Researcher: The target is a DUF3224 domain-containing protein from Pseudoteredinibacter isoporae: MALTINAQVQVQQWDEHEYMEGTNIHKQSQADIKQRYSGDLEGSSELRYLMSYPDETQAKFVGFEHVSGDWQGKPFGLVLEHHGEFKNGVASSQFEVLSASGAFAHHLGHGRFAAGKGGSFSFELELEER
The starting nanobody, numbered sequentially along its chain, is: QVQLVESGGGPVEAGGSLRLSCAASGRDIDSYNMAWFRQAPGKEREFLSVLIAIVDFASIADSVKGRFTMSRDPAKITVYLQMNGLKPEDTAVYYCAAGGLYYRSDYYTPEGYDDWGQGTQVTVSS
How does it sit?

Modeller: All structures here are computed, and every verdict on binding is a prediction from a modelled interface rather than a measurement. The binder's CDR2 covers a hydrophobic patch formed by target V11, W14, Y53, F86 and F121. CDR1 lies against target E56 and T57, while CDR3 runs from that same loop across to target K27, E18 and E16. This design is our first reference.

Researcher: Round one is I52R+Y102R. Binder I52 in CDR2 rests on target W14, and Y102 in CDR3 lies against target H26, Y53, D55 and E56. What happens?

Modeller: The modelled interaction is about unchanged, so the reference stays. R52 forms a salt bridge with target E16 but gives up W14, and R102 only grazes the target. The new charge pair may simply offset the lost packing.

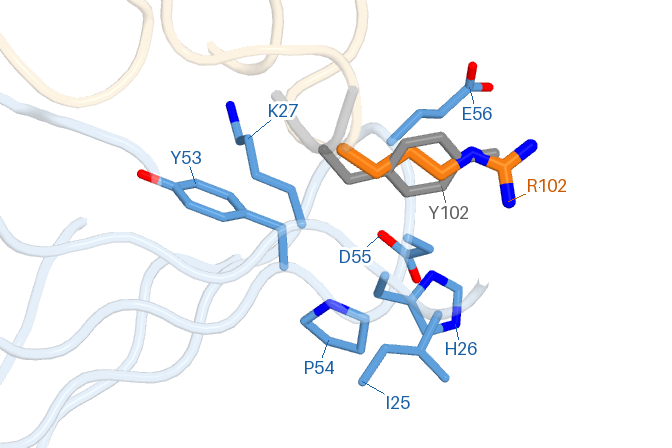
Y102R beside target H26, K27, Y53, D55 and E56, with the old side chain gray, the new one orange and target residues blue. Here and below, any dashes link polar atoms that lie close in one sampled model; the text goes by what most predictions agree on, which may be fewer bonds.

Researcher: What about Y32Q+I52F? Binder Y32 in CDR1 hydrogen-bonds to target E56 and touches T57, and I52 is again on W14.

Modeller: That pair is predicted to destabilize the complex and is dropped. F52 still meets W14, but Q32 finds no steady partner, and binder S31 loses target F86 and G89. A looser CDR1 could be responsible, though neither replacement is isolated.

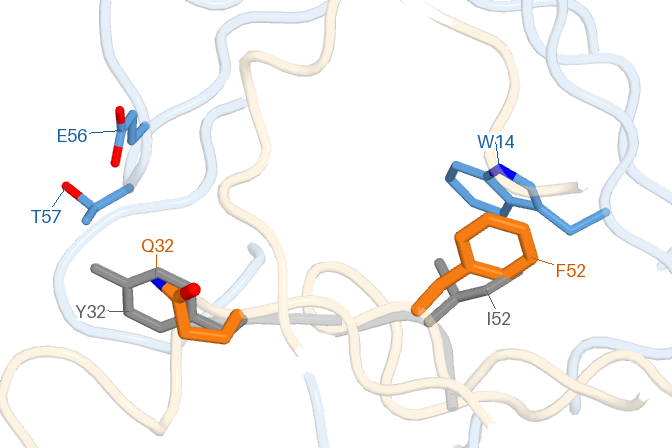
Y32Q+I52F with target W14, E56 and T57.

Researcher: And D28N+Y32G? Binder D28 in CDR1 only brushes target T57, while Y32 holds E56 and T57.

Modeller: Predicted stability hardly moves, and we keep the reference. G32 has no lasting contact, but N28 takes over hydrogen bonding to E56, and CDR2 gains backbone bonds to target G118 and G119. The tyrosine seems dispensable when other contacts compensate.

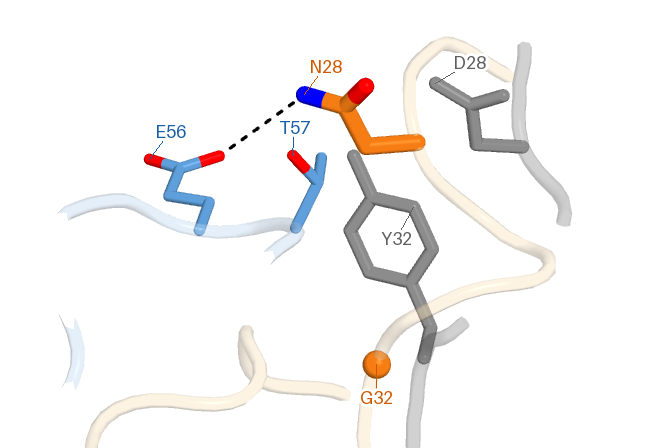
D28N+Y32G near target E56 and T57.

Researcher: Next is I54V+Y102S. Binder I54 in CDR2 sits among target W14, Y53 and F86, and Y102 lies across H26, Y53, D55 and E56.

Modeller: The modelled interaction gets stronger, making this the reference. V54 keeps only F86, while S102 touches D55 and hydrogen-bonds to the backbone of E56. Elsewhere, binder R27 forms a salt bridge with target E56, and binder D56 bonds to the backbone of target G119. Smaller side chains may let the loops settle better, but the credit belongs to the pair.

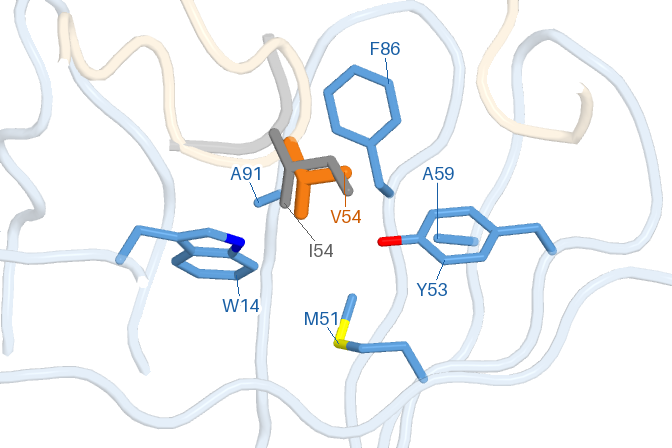
I54V among target W14, M51, Y53, A59, F86 and A91.

Researcher: Binder G99 in CDR3 has no steady contact with the target. What does G99R do?

Modeller: It weakens the modelled interaction and is discarded. R99 lands near target K27, and S102 loses its bond to E56. Repulsion between the positive side chains probably outweighs the backbone bonds gained further along CDR3.

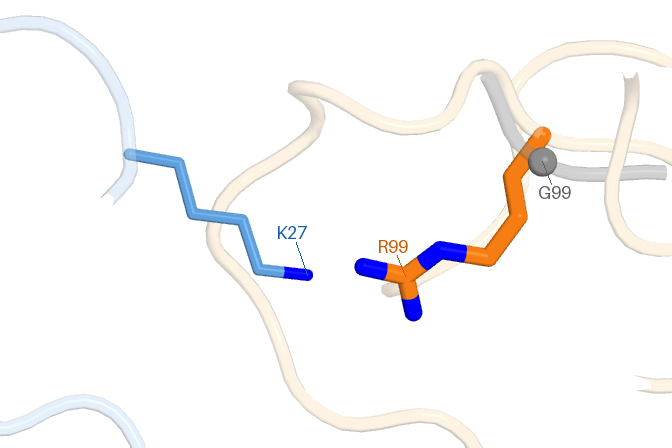
G99R beside target K27.

Researcher: How about G100N+Y107W, both in CDR3? Binder G100 skims target E56, and Y107 touches and hydrogen-bonds to target E16.

Modeller: There is no clear predicted change, so the reference stands. N100 leans on E56, and W107 lies against W14 and E16 without the tyrosine's hydrogen bond. Binder Y32 also lets go of the target, so added packing may merely balance the losses.

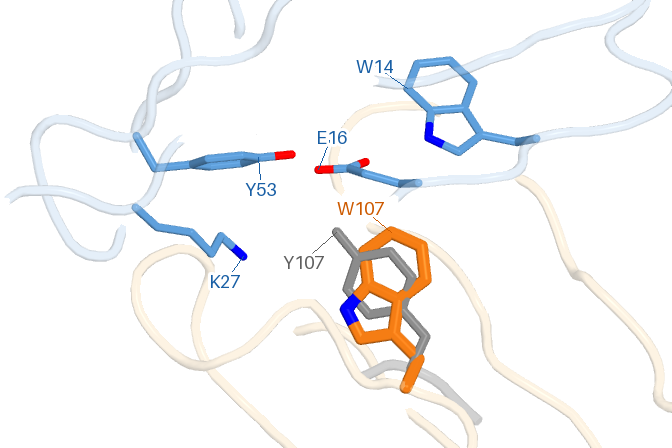
Y107W with target W14, E16, K27 and Y53.

Researcher: Then S31N+S102F. Binder S31 in CDR1 touches target T57, and S102 meets D55 and bonds to the backbone of E56.

Modeller: Predicted destabilization rules this pair out. N31 keeps T57, while F102 presses on D55 and E56 without that hydrogen bond, and binder Y32 loses its contacts. A purely hydrophobic ring plausibly suits this acidic loop poorly, although N31 may contribute.

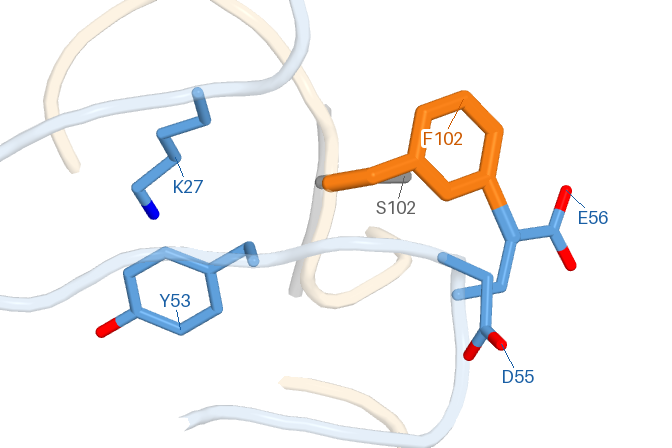
S102F beside target K27, Y53, D55 and E56.

Researcher: Binder D30 in CDR1 makes only glancing contact with target F86 and G89. Does D30N matter?

Modeller: The modelled interaction stays level, as does our choice of reference. N30 is just as peripheral, which suggests that the charge here matters little.

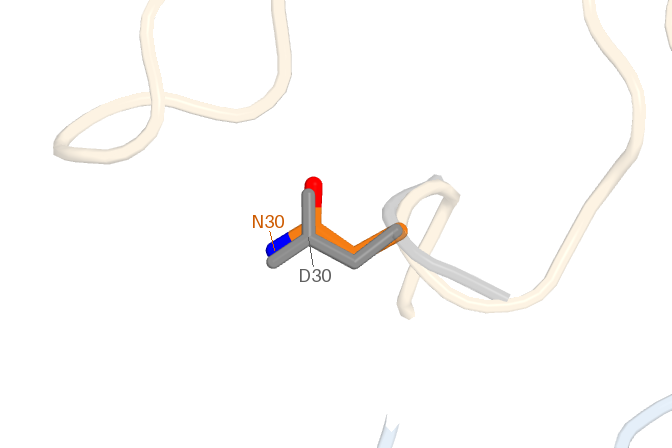
D30N, with no target residue near enough to be drawn.

Researcher: What of S31H+S105G? Binder S31 touches target T57. S105 in CDR3 hydrogen-bonds to target E16 and K27, and through its backbone to E18.

Modeller: Together they are predicted to stabilize the complex and become the reference. H31 stays on T57, and G105 keeps only the backbone bond to E18. Binder R104 now lies against E18 and bonds to the backbone of target M20, while the backbone of Y103 bonds to target K27. Binder R27 loses its salt bridge and Y32 its packing. Glycine may let CDR3 seat more snugly, though this round cannot separate it from the histidine.

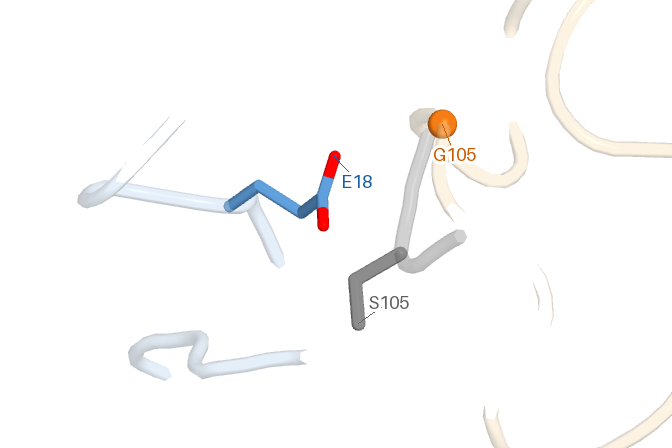
S105G near target E18, with the old binder superimposed on the new pose.

Researcher: Now G100D, at the binder glycine that skims target E56?

Modeller: A stronger modelled interaction results, and D100 joins the reference. It rests against E56, while binder V54 gains target Y53 and the backbone of L101 bonds to K27. S102 loses its bond to E56. The contacts do not explain why one acid is favored beside another; an effect on loop shape is possible.

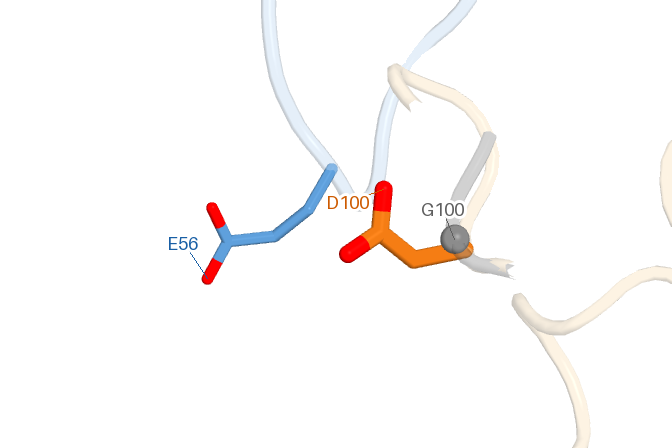
G100D beside target E56.

Researcher: Consider H31R+G105A. Binder H31 sits on target T57, and the backbone of G105 bonds to E18.

Modeller: The modelled interaction gets much weaker, so neither is kept. R31 reaches target N88 as well as T57, and A105 retains the E18 bond. However, binder V54 and Y107 both lose target Y53, and Y103 loses K27. Even a methyl group at 105 might disturb the loop, but the arginine could share the blame.

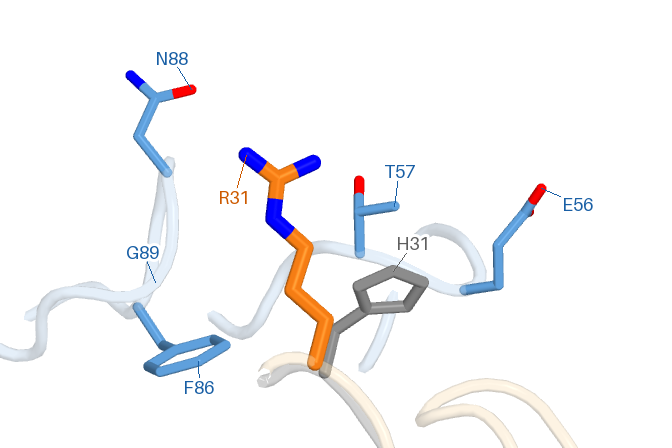
H31R with target E56, T57, F86, N88 and G89.

Researcher: With H31S+G105S, those same residues on T57 and E18 return to serine. How does that fare?

Modeller: It is predicted to destabilize the complex sharply, and the reference holds. S31 touches T57, and S105 meets E16 and hydrogen-bonds to K27, but no longer bonds to E18. V54 and Y107 again lose Y53, and R104 loses target G22. Direct contacts from serine apparently cannot make up for a poorer fit elsewhere.

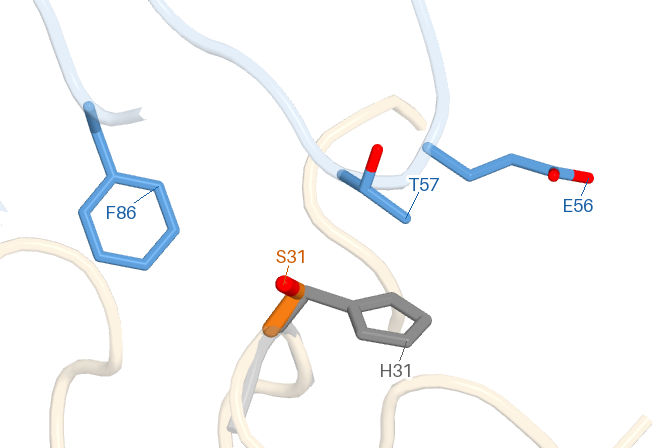
H31S near target E56, T57 and F86.

Researcher: And G105P alone, replacing the binder glycine whose backbone bonds to target E18?

Modeller: Here the modelled interaction weakens greatly, and proline is rejected. P105 scarcely reaches E18, and V54 loses Y53. Proline has no backbone NH to donate and restricts the chain's shape, either of which could hurt. With the alanine and serine rounds, this suggests the loop prefers glycine here.

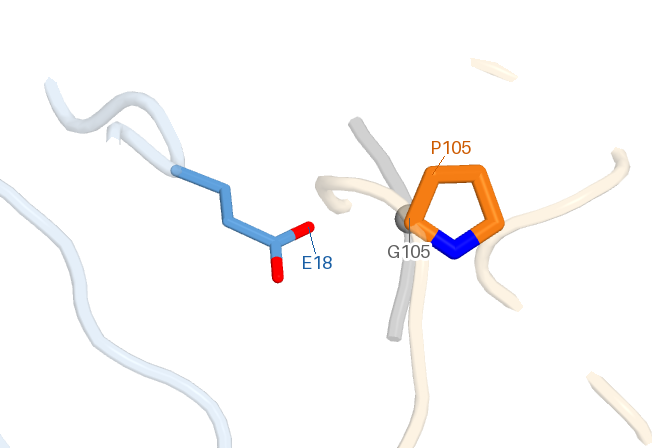
G105P beside target E18.

Researcher: What about R104K+D106Y in CDR3? Binder R104 forms a salt bridge with target E18, lies against K27, and bonds to the backbones of M20, G22 and I25. D106 just brushes target H17.

Modeller: A large destabilization is predicted, so the reference is retained. K104 still touches E18 and K27 and bonds to I25, but the salt bridge and the M20 and G22 bonds disappear. Y106 settles on H17, while binder V54 and Y107 lose Y53. Lysine probably cannot reproduce the spread of hydrogen bonds from arginine's guanidinium group, although Y106 may also disturb the loop.

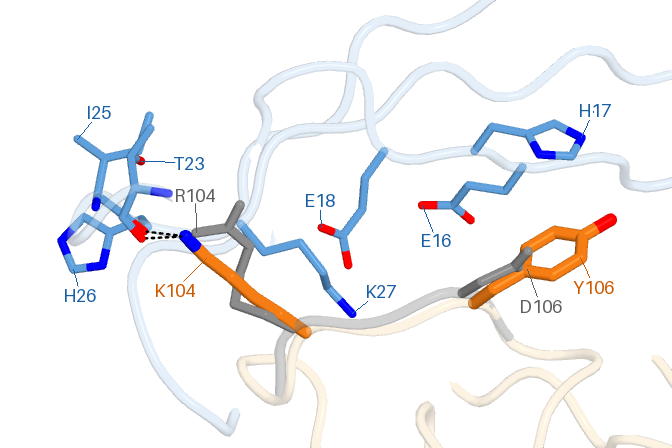
R104K+D106Y with target E16, H17, E18, I25, H26 and K27.

Researcher: Take A53P+Y103D. Binder A53 in CDR2 grazes target F86, and the backbone of Y103 in CDR3 bonds to target K27.

Modeller: The modelled interaction becomes far weaker, and the pair is set aside. Neither new residue holds a steady contact, the binder shifts, and CDR2 loses backbone bonds to target G118 and G119. The original residues may support the loops' shapes despite touching the target so little.

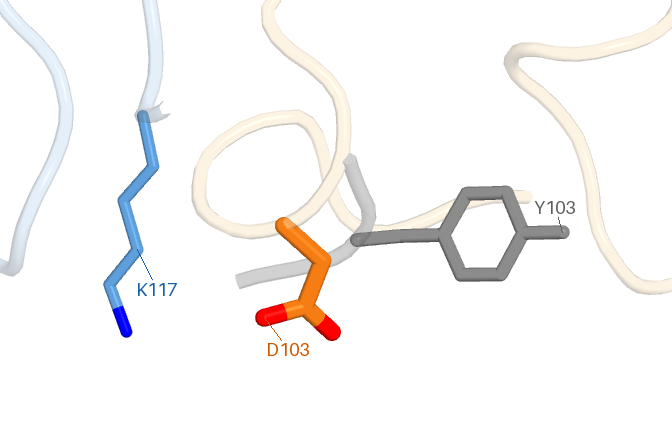
Y103D with target K117, the old binder superimposed on the new pose.

Researcher: And L101N? Binder L101 in CDR3 nestles among target Y53, E56, T57, Q58 and F86, with backbone bonds to K27 and E56.

Modeller: Asparagine is predicted to destabilize the complex, so leucine stays. N101 still bonds to K27 and E56 and touches Y53, but loses T57, Q58 and F86. A polar amide probably fills this partly aromatic hollow less well than leucine does.

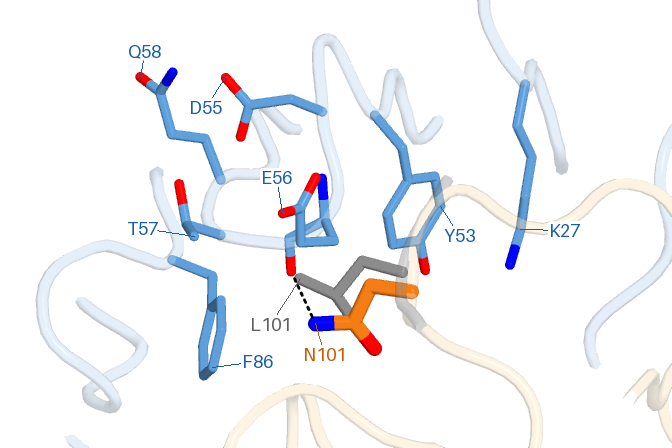
L101N among target K27, Y53, D55, E56, T57, Q58 and F86.

Researcher: Which design comes out best overall?

Modeller: The one carrying S31H+I54V+G100D+Y102S+S105G. Its interface is confidently predicted, and its modelled interaction is far stronger than at the start.
Its sequence is: QVQLVESGGGPVEAGGSLRLSCAASGRDIDHYNMAWFRQAPGKEREFLSVLIAVVDFASIADSVKGRFTMSRDPAKITVYLQMNGLKPEDTAVYYCAAGDLSYRGDYYTPEGYDDWGQGTQVTVSS

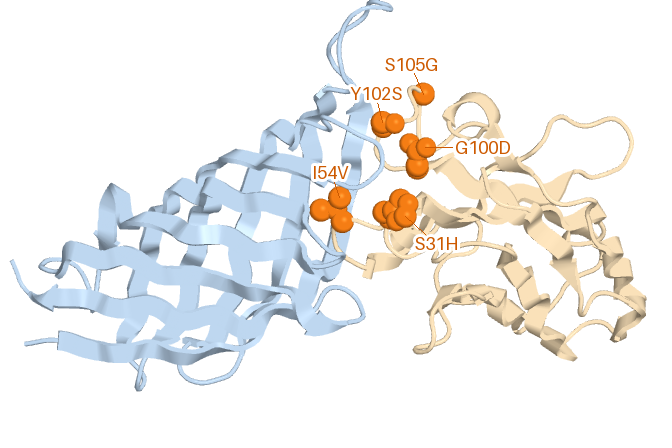
The whole final complex, with the target pale blue, the binder pale orange and side chains that differ from the start as orange spheres.

Researcher: So what does this target want from a binder?

Modeller: The predictions favor hydrophobic cover for target W14, Y53, F86 and F121, supplied by binder I52, V54, V55, F57 and L101, with CDR2 backbone bonds to target G118 and G119. In CDR3 they favor aspartate at 100, leucine at 101, and arginine at 104 to engage target E18 and the loop beyond it. Glycine at 105 keeps a backbone bond to E18, and Y107 bonds to target E16 and Y53. Histidine at 31, valine at 54 and a small polar serine at 102 are favored too, though each is supported only in combination.

They argue against arginine at 99 beside target K27, asparagine at 101 and proline at 105. Less certainly, they discourage any side chain at 105, phenylalanine at 102, lysine at 104, and replacing A53 and Y103 together.